# Antibody substitutions against an AIG2-like gamma-glutamylcyclotransferase domain

A tyrosine on one of the target's loops was the most distinctive residue of this site, with both chains of the starting antibody Fv gathered around it. The target was a gamma-glutamylcyclotransferase AIG2-like domain-containing protein from Bacillota. Every structure and binding outcome here came from computation, not from experiment.

Target sequence: MIKHVFVYGTLMSGLANHHVLKPYIKAIEPAKTAGRIYHLPYGYPAYCDDDGNGEVTGELVELKDIDQALVSLDQLEDYFGPGCANNLYDRIVRPVIAADGRIVDAYIYAWHDRESLAVLGELVPGGDWREYIRNVSAPPWRLG

Starting antibody: VH: QVQLQESGPGLVAPSQSLSITCTVSGFPLSSKVLNWVRQPPGKGLEWLGMIVVNGDTYYNSALKSRLSISKDNSKSQVFLKMNSLHTDDTARYYCARQGAADLRYWGQGTTVTVSS VL: DIVLTQSPASLSASVGETVTITCRASGNVNILLAWYQQKQGKSPQLLVYYAKKLLDGVPSRFSGSGSGTQYSLKINSLQPDDFGSYYCQHHYSSLTFGGGTKLEIK

The two are predicted to dock like this:
């Protein structure tokens, strides 16, 4: 049974939607997974799992009350179930590497339509969205 | 169940200001982008603006000087204000929650008539 | 700002016919184009996003196509429920709608 979620965006500690996770956190630690993330002009990132060359920095969260936690997370991410065309994100399972080298299978919310990411968003260099938004004084995605 | 409902004044005099509230449910407002769109009677759809997750706002360039969008995440409410009303601002006003690059969920709209 | 030009502005057709509505953008919108249906007195409803992707619950007789600056919505074998207004919309430099196409029963 999967009891962990990997978060890489607004759900991370100290960020805008962390409060959605907070009631369900048993433990939280820095972690990484393979893939890429894009910054969207809407103020949140999107994960793509289709290119084995990238690395994403985030947090591995061990959840208490996993069923209720997933109801809240799925609602936040517009995940309505496997194969639903209306999904904004898909909840998938990926191996996540904790800071001590442990490999843990965790849920991750990946952008449903991966082909739109290069058009809609900007690749986050180095895959660290917290660092990206902290260090970026330039505007996010240009709308003009 | 994603739901959006607009609430506005109905009738407003020219030169005054319009205020419309969009009350949302079925999702955390802090996680989603909300858009305002209007439709004058018998005419097409006109995008007014949006408020994104971090609270930044973007507006239709032709109307930007008269528009203000804000939100209260704790009340699940998004607000549209339009100043210096003209009679051709008479329209049905919609709030719509964005999907990816589309307006996926729409309210029923509220009609605002600008008349002396 | 990108301008979307829909054609035709109005169209009369019979049940069972196939119709095509076009949307031309004044600049490349990179498949960030959606199609909406609006029935008389109702809110718009999303049909197609990313130019070609059908929203769940939309009948398969609807299809979107196009790239760059040229996009189309095709409705095969028209049903009585398909009559109404259709709008294209893009989201790249701003969010704008086409002028609309009114599809009426002949």
């Amino acid at each position: 049974m999967i009891k962990h979620v990997f978060v890489y965006g607004t759900l991370m500690s100290g960020l805008a939607n962390h409060h959605v996770l907070k009631p369900y956190i048993k433990a939280i630690e820095p972690a990484k997974t393979a893939g890429r993330i894009y910054h969207l002009p809407y103020g949140y990132p999107a994960y793509c799992d289709d290119d084995g060359n990238g690395e994403v920095t985030g947090e591995l969260v061990e959840l208490k009350d996993i069923d209720q936690a997933l109801v809240s997370l799925d609602q936040l991410e517009d995940y309505f179930g496997p194969g639903c065309a209306n999904n904004l994100y898909d909840r998938i399972v990926r191996p996540v590497i904790a800071a001590d080298g442990r490999i843990v299978d965790a849920y991750i919310y990946a952008w449903h339509d991966r082909e739109s990411l290069a058009v809609l968003g900007e690749l986050v260099p180095g895959g660290d969205w917290r660092e990206y938004i902290r260090n970026v004084s330039a505007p996010p995605w240009r709308l003009g | 169940q994603v739901q959006l409902q607009e609430s506005g004044p109905g009738l407003v005099a020219p030169s005054q200001s319009l205020s419309i509230t969009c009350t949302v449910s079925g999702f955390p407002l802090s996680s989603k982008v909300l858009n305002w769109v209007r439709q004058p009677p018998g005419k097409g759809l006109e995008w007014l603006g949006m408020i994104v997750v971090n609270g930044d706002t973007y507006y239709n360039s032709a109307l930007k000087s008269r528009l203000s969008i804000s939100k209260d995440n704790s009340k699940s409410q998004v607000f549209l204000k339009m100043n210096s009303l003209h009679t051709d601002d008479t329209a049905r006003y919609y709030c719509a929650r964005q999907g990816a690059a589309d307006l996926r969920y729409w309210g029923q709209g509220t009609t605002v008539t600008v008349s002396s | 700002d990108i301008v979307l030009t829909q054609s035709p502005a109005s169209l009369s057709a019979s049940v069972g016919e196939t119709v095509t509505i076009t949307c031309r953008a004044s600049g490349n919108v990179n498949i960030l184009l959606a199609w909406y249906q609006q029935k008389q007195g109702k809110s718009p409803q999303l049909l197609v996003y990313y130019a070609k992707k059908l929203l769940d619950g939309v009948p398969s007789r609807f299809s979107g196509s196009g790239s760059g600056t040229q996009y189309s919505l095709k409705i095969n074998s028209l049903q009585p429920d398909d009559f109404g207004s259709y709008y294209c919309q893009h989201h790249y430099s701003s969010l704008t709608f086409g002028g609309g196409t009114k599809l009426e029963i002949k």

Antibody residues are labelled heavy or light and numbered sequentially along each chain; unlabelled residues, such as that central Tyr42, are the target's. Each candidate was compared with its parent, the best design up to that point.

## The light-chain flank and the Tyr42 pocket

The first candidate had histidine in place of light Lys53 and valine in place of light Asp56. In essence, this greatly reduced predicted binding. In the parent's CDR-L2, the lysine formed a salt bridge with Asp113, and the aspartate hydrogen-bonded to the Ala85 backbone. The candidate could not be placed reliably, but a mostly neutral histidine and a nonpolar valine probably served these polar partners poorly.

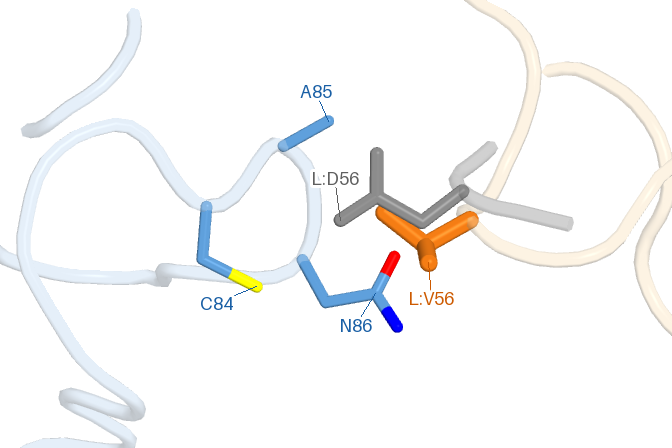
Valine in place of light Asp56, with the old side chain gray, the new one orange and target Cys84, Ala85 and Asn86 blue. Only one of the repeated predictions is pictured each time, with dashes for its possible hydrogen bonds; the text goes by what most predictions agree on, which may be fewer bonds.

With methionine in place of heavy Ala100, valine in place of light Leu32 and isoleucine in place of light Leu55, modelled binding was much weaker. The original residues rested against Trp111, Val119 and Asn86, respectively. No trustworthy complex emerged, so crowding by methionine and a poor fit of the beta-branched side chains remained guesses.

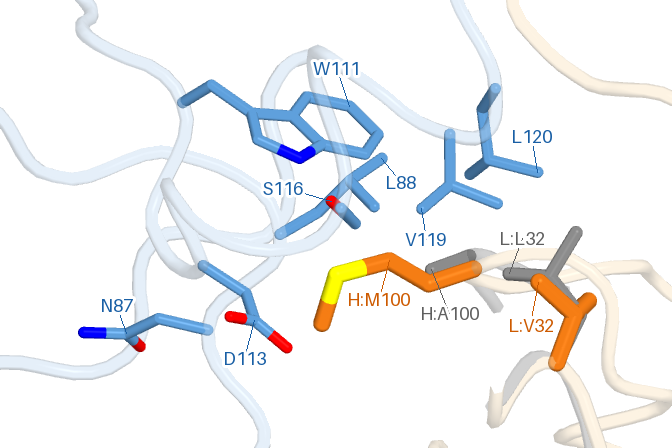
Methionine in place of heavy Ala100 and valine in place of light Leu32, with target Leu88, Trp111 and Val119.

In the candidate with tyrosine in place of heavy Val52 and isoleucine in place of light His91, the computed interaction was severely weakened. Both original side chains lay against Tyr42, from CDR-H2 and CDR-L3. Changing them together may have distorted its pocket, although the new arrangement was too uncertain to show this.

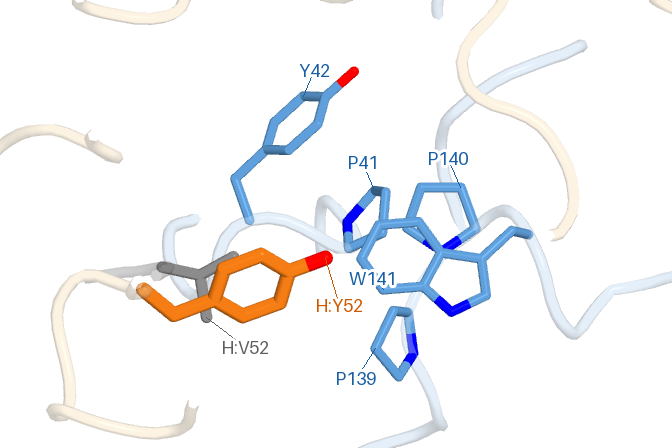
Tyrosine in place of heavy Val52, with target Pro41, Tyr42 and Pro140.

The candidate with tryptophan in place of light Leu32 and alanine in place of light Tyr92 was predicted to perform far worse than the parent, still the starting antibody. The leucine had covered Val119, while the tyrosine only grazed Leu143. No dependable binding mode was found. Both smaller and larger replacements for light Leu32 had now accompanied losses, which suggested a size preference, though neither was tested alone.

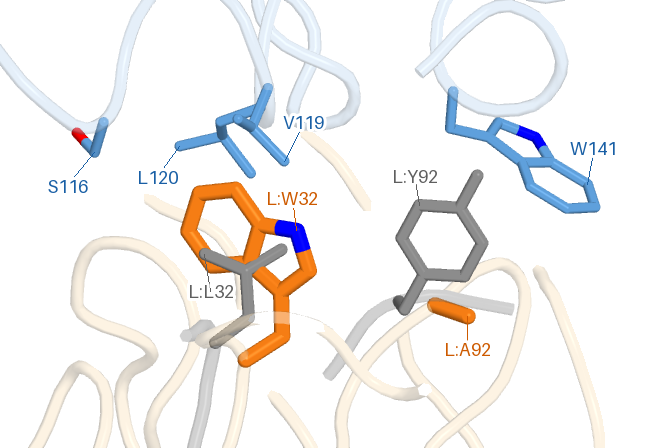
Tryptophan in place of light Leu32 and alanine in place of light Tyr92, with target Ser116, Val119, Leu120 and Trp141.

Putting glycine in place of both heavy Ala100 and light Ser93 improved the modelled grip, and this candidate became the parent. Heavy Gly100 gave up alanine's contact with Trp111 but kept the backbone hydrogen bond to Tyr42. Where serine had only brushed Leu143 and Gly144, light Gly93 bonded backbone to backbone with Arg142. Light Asp56 also gained a hydrogen bond to the Asn86 backbone. Glycine's flexibility may have let either CDR3 loop settle better.

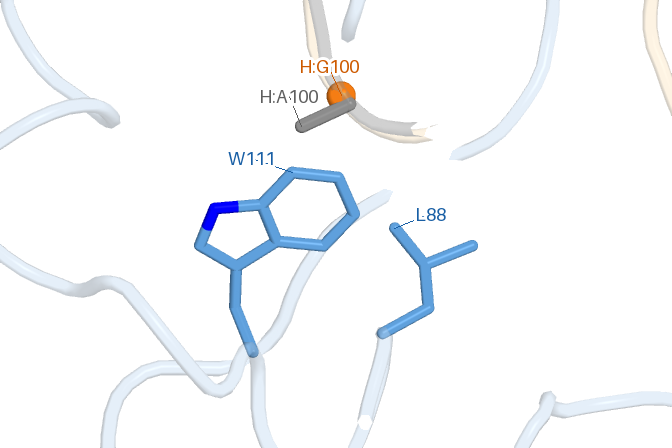
Glycine in place of heavy Ala100, with target Leu88 and Trp111.

## The heavy-chain loops and Asp78

Next came threonine in place of heavy Ser30 and arginine in place of heavy Lys32: a predicted improvement, and both were carried forward. Threonine preserved the hydrogen bonding to Asn17 and, with its extra methyl group, also met Ala16. Arginine retained lysine's bond to the Leu76 backbone while adding a salt bridge to Asp78 and contact with Leu88. These CDR-H1 additions apparently outweighed a lost contact between heavy Pro28 and Val20.

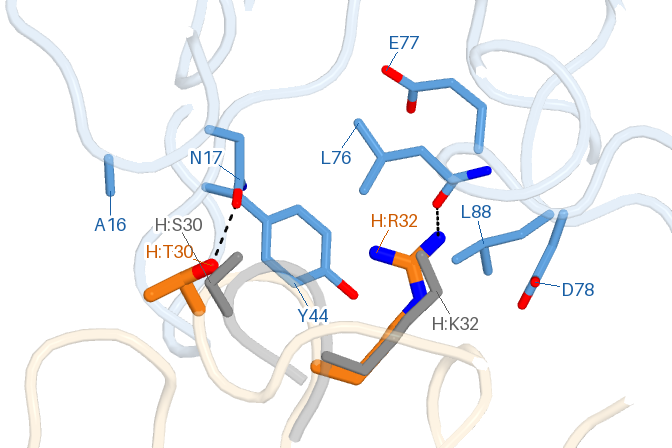
Threonine in place of heavy Ser30 and arginine in place of heavy Lys32, with target Ala16, Asn17, Leu76, Asp78 and Leu88.

Threonine in place of heavy Val52, with aspartate in place of heavy Asn54, basically left predicted binding as it was, so the parent was retained. Threonine, close to valine in shape, still leaned on Tyr42. The asparagine had no stable partner and the aspartate merely skimmed Gly43, so little changed at the interface.

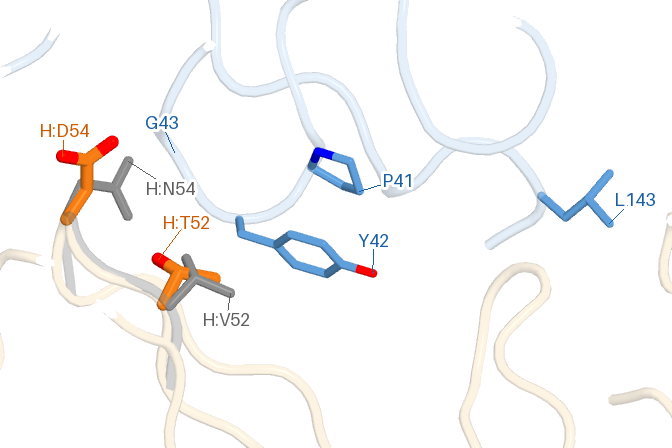
Threonine in place of heavy Val52 and aspartate in place of heavy Asn54, with target Tyr42 and Gly43.

With asparagine in place of heavy Arg97, isoleucine in place of heavy Arg104 and aspartate in place of light Asn30, expected binding was far weaker. Heavy Arg97 had paired with Asp78, heavy Arg104 had bonded to the Asn86 backbone, and light Asn30 had touched Val119. The new contacts could not be established. Removing positive charge near an acidic residue, or adding negative charge beside a hydrophobic one, could have contributed.

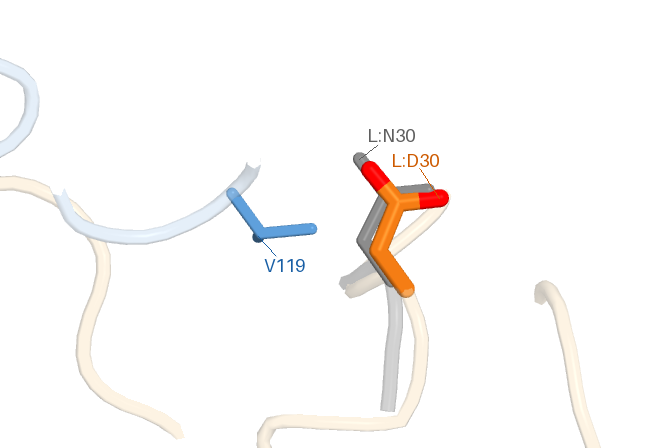
Aspartate in place of light Asn30, overlaid on the parent's pose beside target Val119.

In the candidate with histidine in place of heavy Arg32, proline in place of heavy Val33 and asparagine in place of heavy Asp56, the modelled interaction was weakened, and the parent stayed. Histidine scarcely reached Leu76, Asp78 or Leu88, all of which arginine had engaged. Proline still met Tyr42, now joined by heavy Met50, and heavy position 56 remained without a steady partner. The shorter histidine was a plausible cause, though proline may also have constrained the loop.

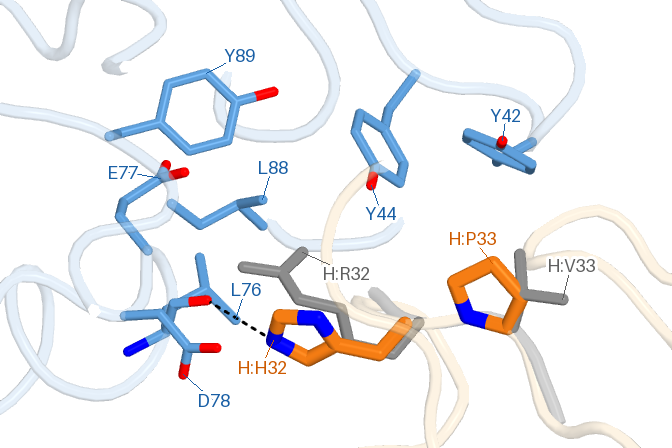
Histidine in place of heavy Arg32 and proline in place of heavy Val33, with target Tyr42, Leu76, Asp78 and Leu88.

## The target's C-terminal tail and the interface rim

The candidate with alanine in place of heavy Ser31, asparagine in place of heavy Asp56 and aspartate in place of heavy Tyr58 was predicted to outperform the parent, and replaced it. Heavy Asp58 traded tyrosine's contact with Leu143 for a salt bridge to Arg142. Heavy Asn56, where aspartate had lacked a partner, bonded to the Pro139 backbone and lay against Pro140. Heavy Asn54 also bonded to the Pro139 backbone, and heavy Met50 and Val52 met Pro140. Alanine, like serine, made only glancing contacts.

The heavy Arg32 salt bridge to Asp78 and the light His91 contact with Tyr42 were lost. Since heavy Asn56 had found no partner in the previous candidate, its new role probably depended on the accompanying substitutions.

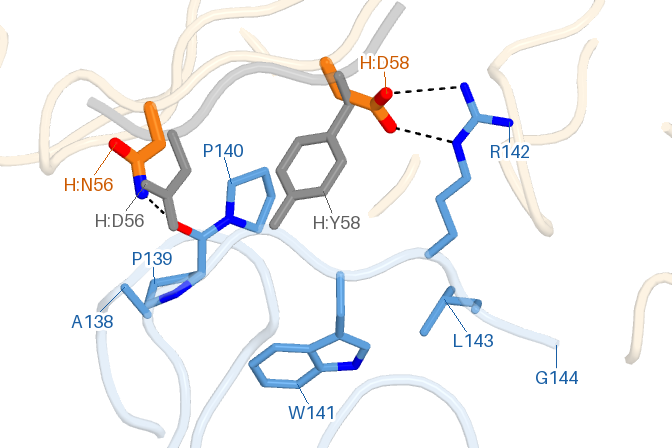
Aspartate in place of heavy Tyr58 and asparagine in place of heavy Asp56, with target Pro139, Pro140, Arg142 and Leu143.

Putting glutamine in place of light Asn30 and serine in place of light Gly93 sharply loosened the predicted grip. Glutamine kept the Val119 contact. In this parent the glycine bonded backbone to backbone with Leu143, whereas serine only grazed Trp141 and Arg142. Heavy Met50, Val52 and Asn54 also released the tail, despite gains elsewhere between heavy Arg32 and Asp78 and between light Leu32 and Leu120. Glycine may therefore have helped seat the tail.

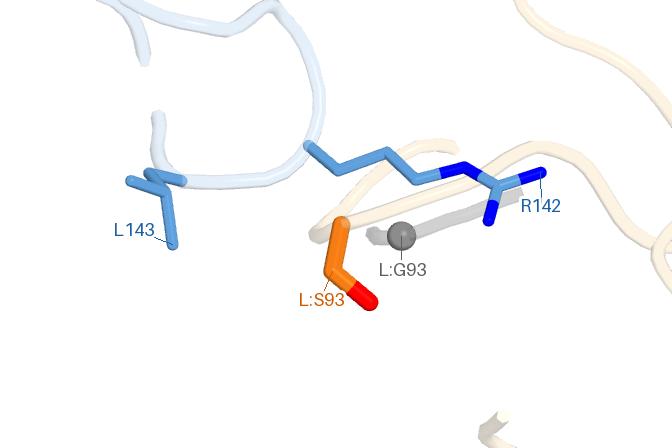
Serine in place of light Gly93, with target Arg142 and Leu143.

Then came isoleucine in place of heavy Thr30 and valine in place of light Leu55: a large predicted impairment. Isoleucine still touched Ala16 but had no hydroxyl, and the hydrogen bonds to Asn17 disappeared. The shorter valine hardly reached Asn86, on which leucine had rested. Heavy Asn54 lost Pro139, heavy Asn56 lost Pro140 and light Asp56 lost Cys84, suggesting a wider shift that either substitution could have caused.

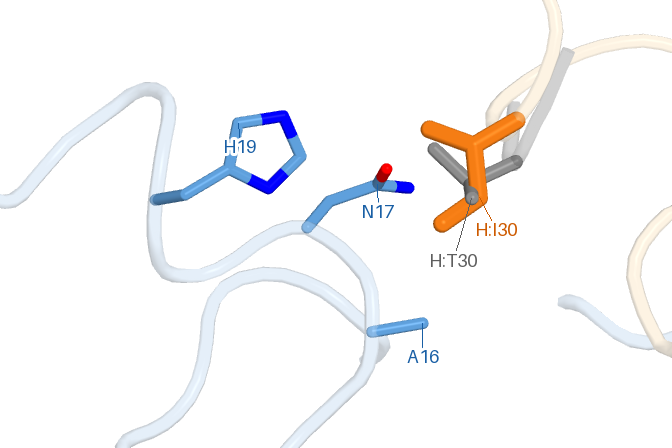
Isoleucine in place of heavy Thr30, with target Ala16, Asn17 and His19.

What proline in place of heavy Val33 and tyrosine in place of heavy Val52 did was greatly reduce computed binding. Both positions still contacted Tyr42, but heavy Val53 lost its backbone bond to it, and heavy positions 50, 52 and 54 let go of the tail. New contacts from heavy Arg32 to Tyr44 and light Leu32 to Leu120 did not compensate. Each substitution had appeared in an earlier losing candidate, consistent with a pocket intolerant of bulk or backbone restriction.

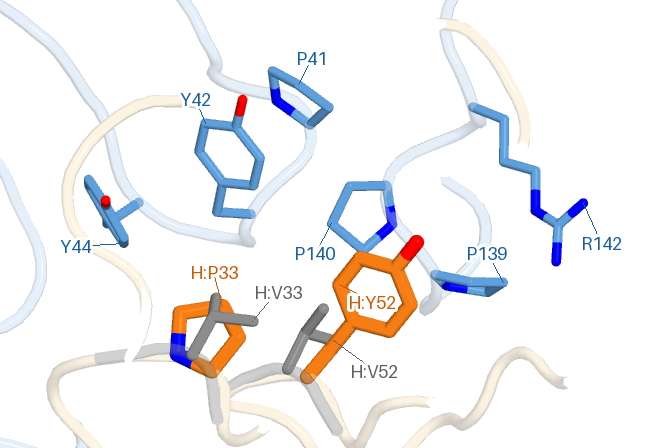
Proline in place of heavy Val33 and tyrosine in place of heavy Val52, with target Tyr42, Tyr44, Pro139 and Pro140.

With asparagine in place of heavy Asp58 and tryptophan in place of heavy Tyr105, predicted binding was weaker. Neutral asparagine lay against Trp141 instead of pairing with Arg142, and heavy Met50, Val52 and Asn54 again lost the tail, although heavy Arg32 regained Asp78. Tryptophan, like tyrosine, only skirted Asp78 and Phe80, so the missing charge seemed the likelier cause.

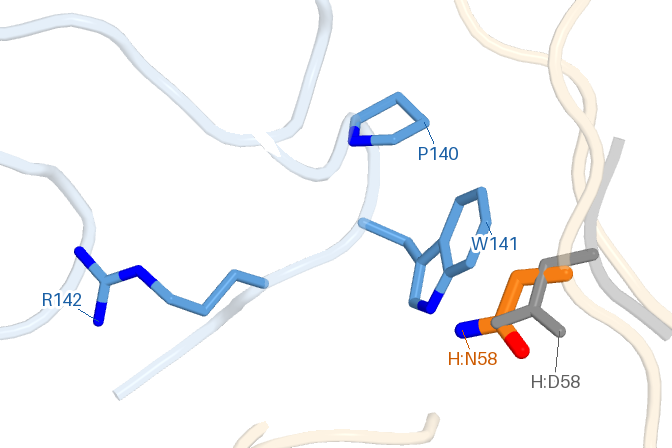
Asparagine in place of heavy Asp58, with target Pro140, Trp141 and Arg142.

## The whole interface

The best design carried heavy Thr30, Ala31, Arg32, Asn56, Asp58 and Gly100, together with light Gly93. It was predicted to bind far better than the starting antibody, and its interface was modelled with confidence.

Final antibody: VH: QVQLQESGPGLVAPSQSLSITCTVSGFPLTARVLNWVRQPPGKGLEWLGMIVVNGNTDYNSALKSRLSISKDNSKSQVFLKMNSLHTDDTARYYCARQGGADLRYWGQGTTVTVSS VL: DIVLTQSPASLSASVGETVTITCRASGNVNILLAWYQQKQGKSPQLLVYYAKKLLDGVPSRFSGSGSGTQYSLKINSLQPDDFGSYYCQHHYGSLTFGGGTKLEIK

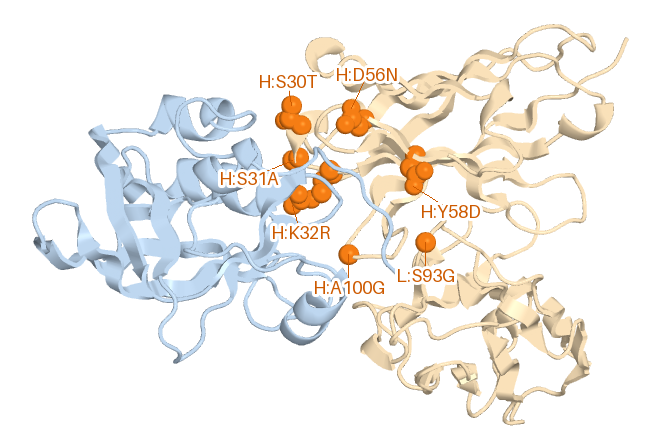
The final complex, with the target pale blue, the antibody pale orange and the side chains that differ from the start as orange spheres.

The predictions favored compact side chains around Tyr42: valine at heavy 33 and valine, or possibly threonine, at heavy 52, supported by hydrogen bonds from heavy Gln98 and the heavy Val53 backbone. Along the target's tail, they favored asparagines at heavy 54 and 56 for the Pro139 backbone, an acid at heavy 58 for Arg142, and glycine at light 93. In CDR-H1, they preferred a small hydroxyl-bearing residue at heavy 30 and a long, basic hydrogen-bond donor at heavy 32.

They also favored keeping heavy Arg97 opposite Asp78, light Lys53 opposite Asp113 and Glu115, light Leu32 on Val119, and heavy Arg104, light Leu55 and light Asp56 around the Asn86 loop. Predicted losses accompanied bulk or proline beside Tyr42, reshaped light-chain leucines, and the removal of paired charges or hydrogen-bonding groups. Because every candidate combined substitutions, these preferences for single positions remained inferences.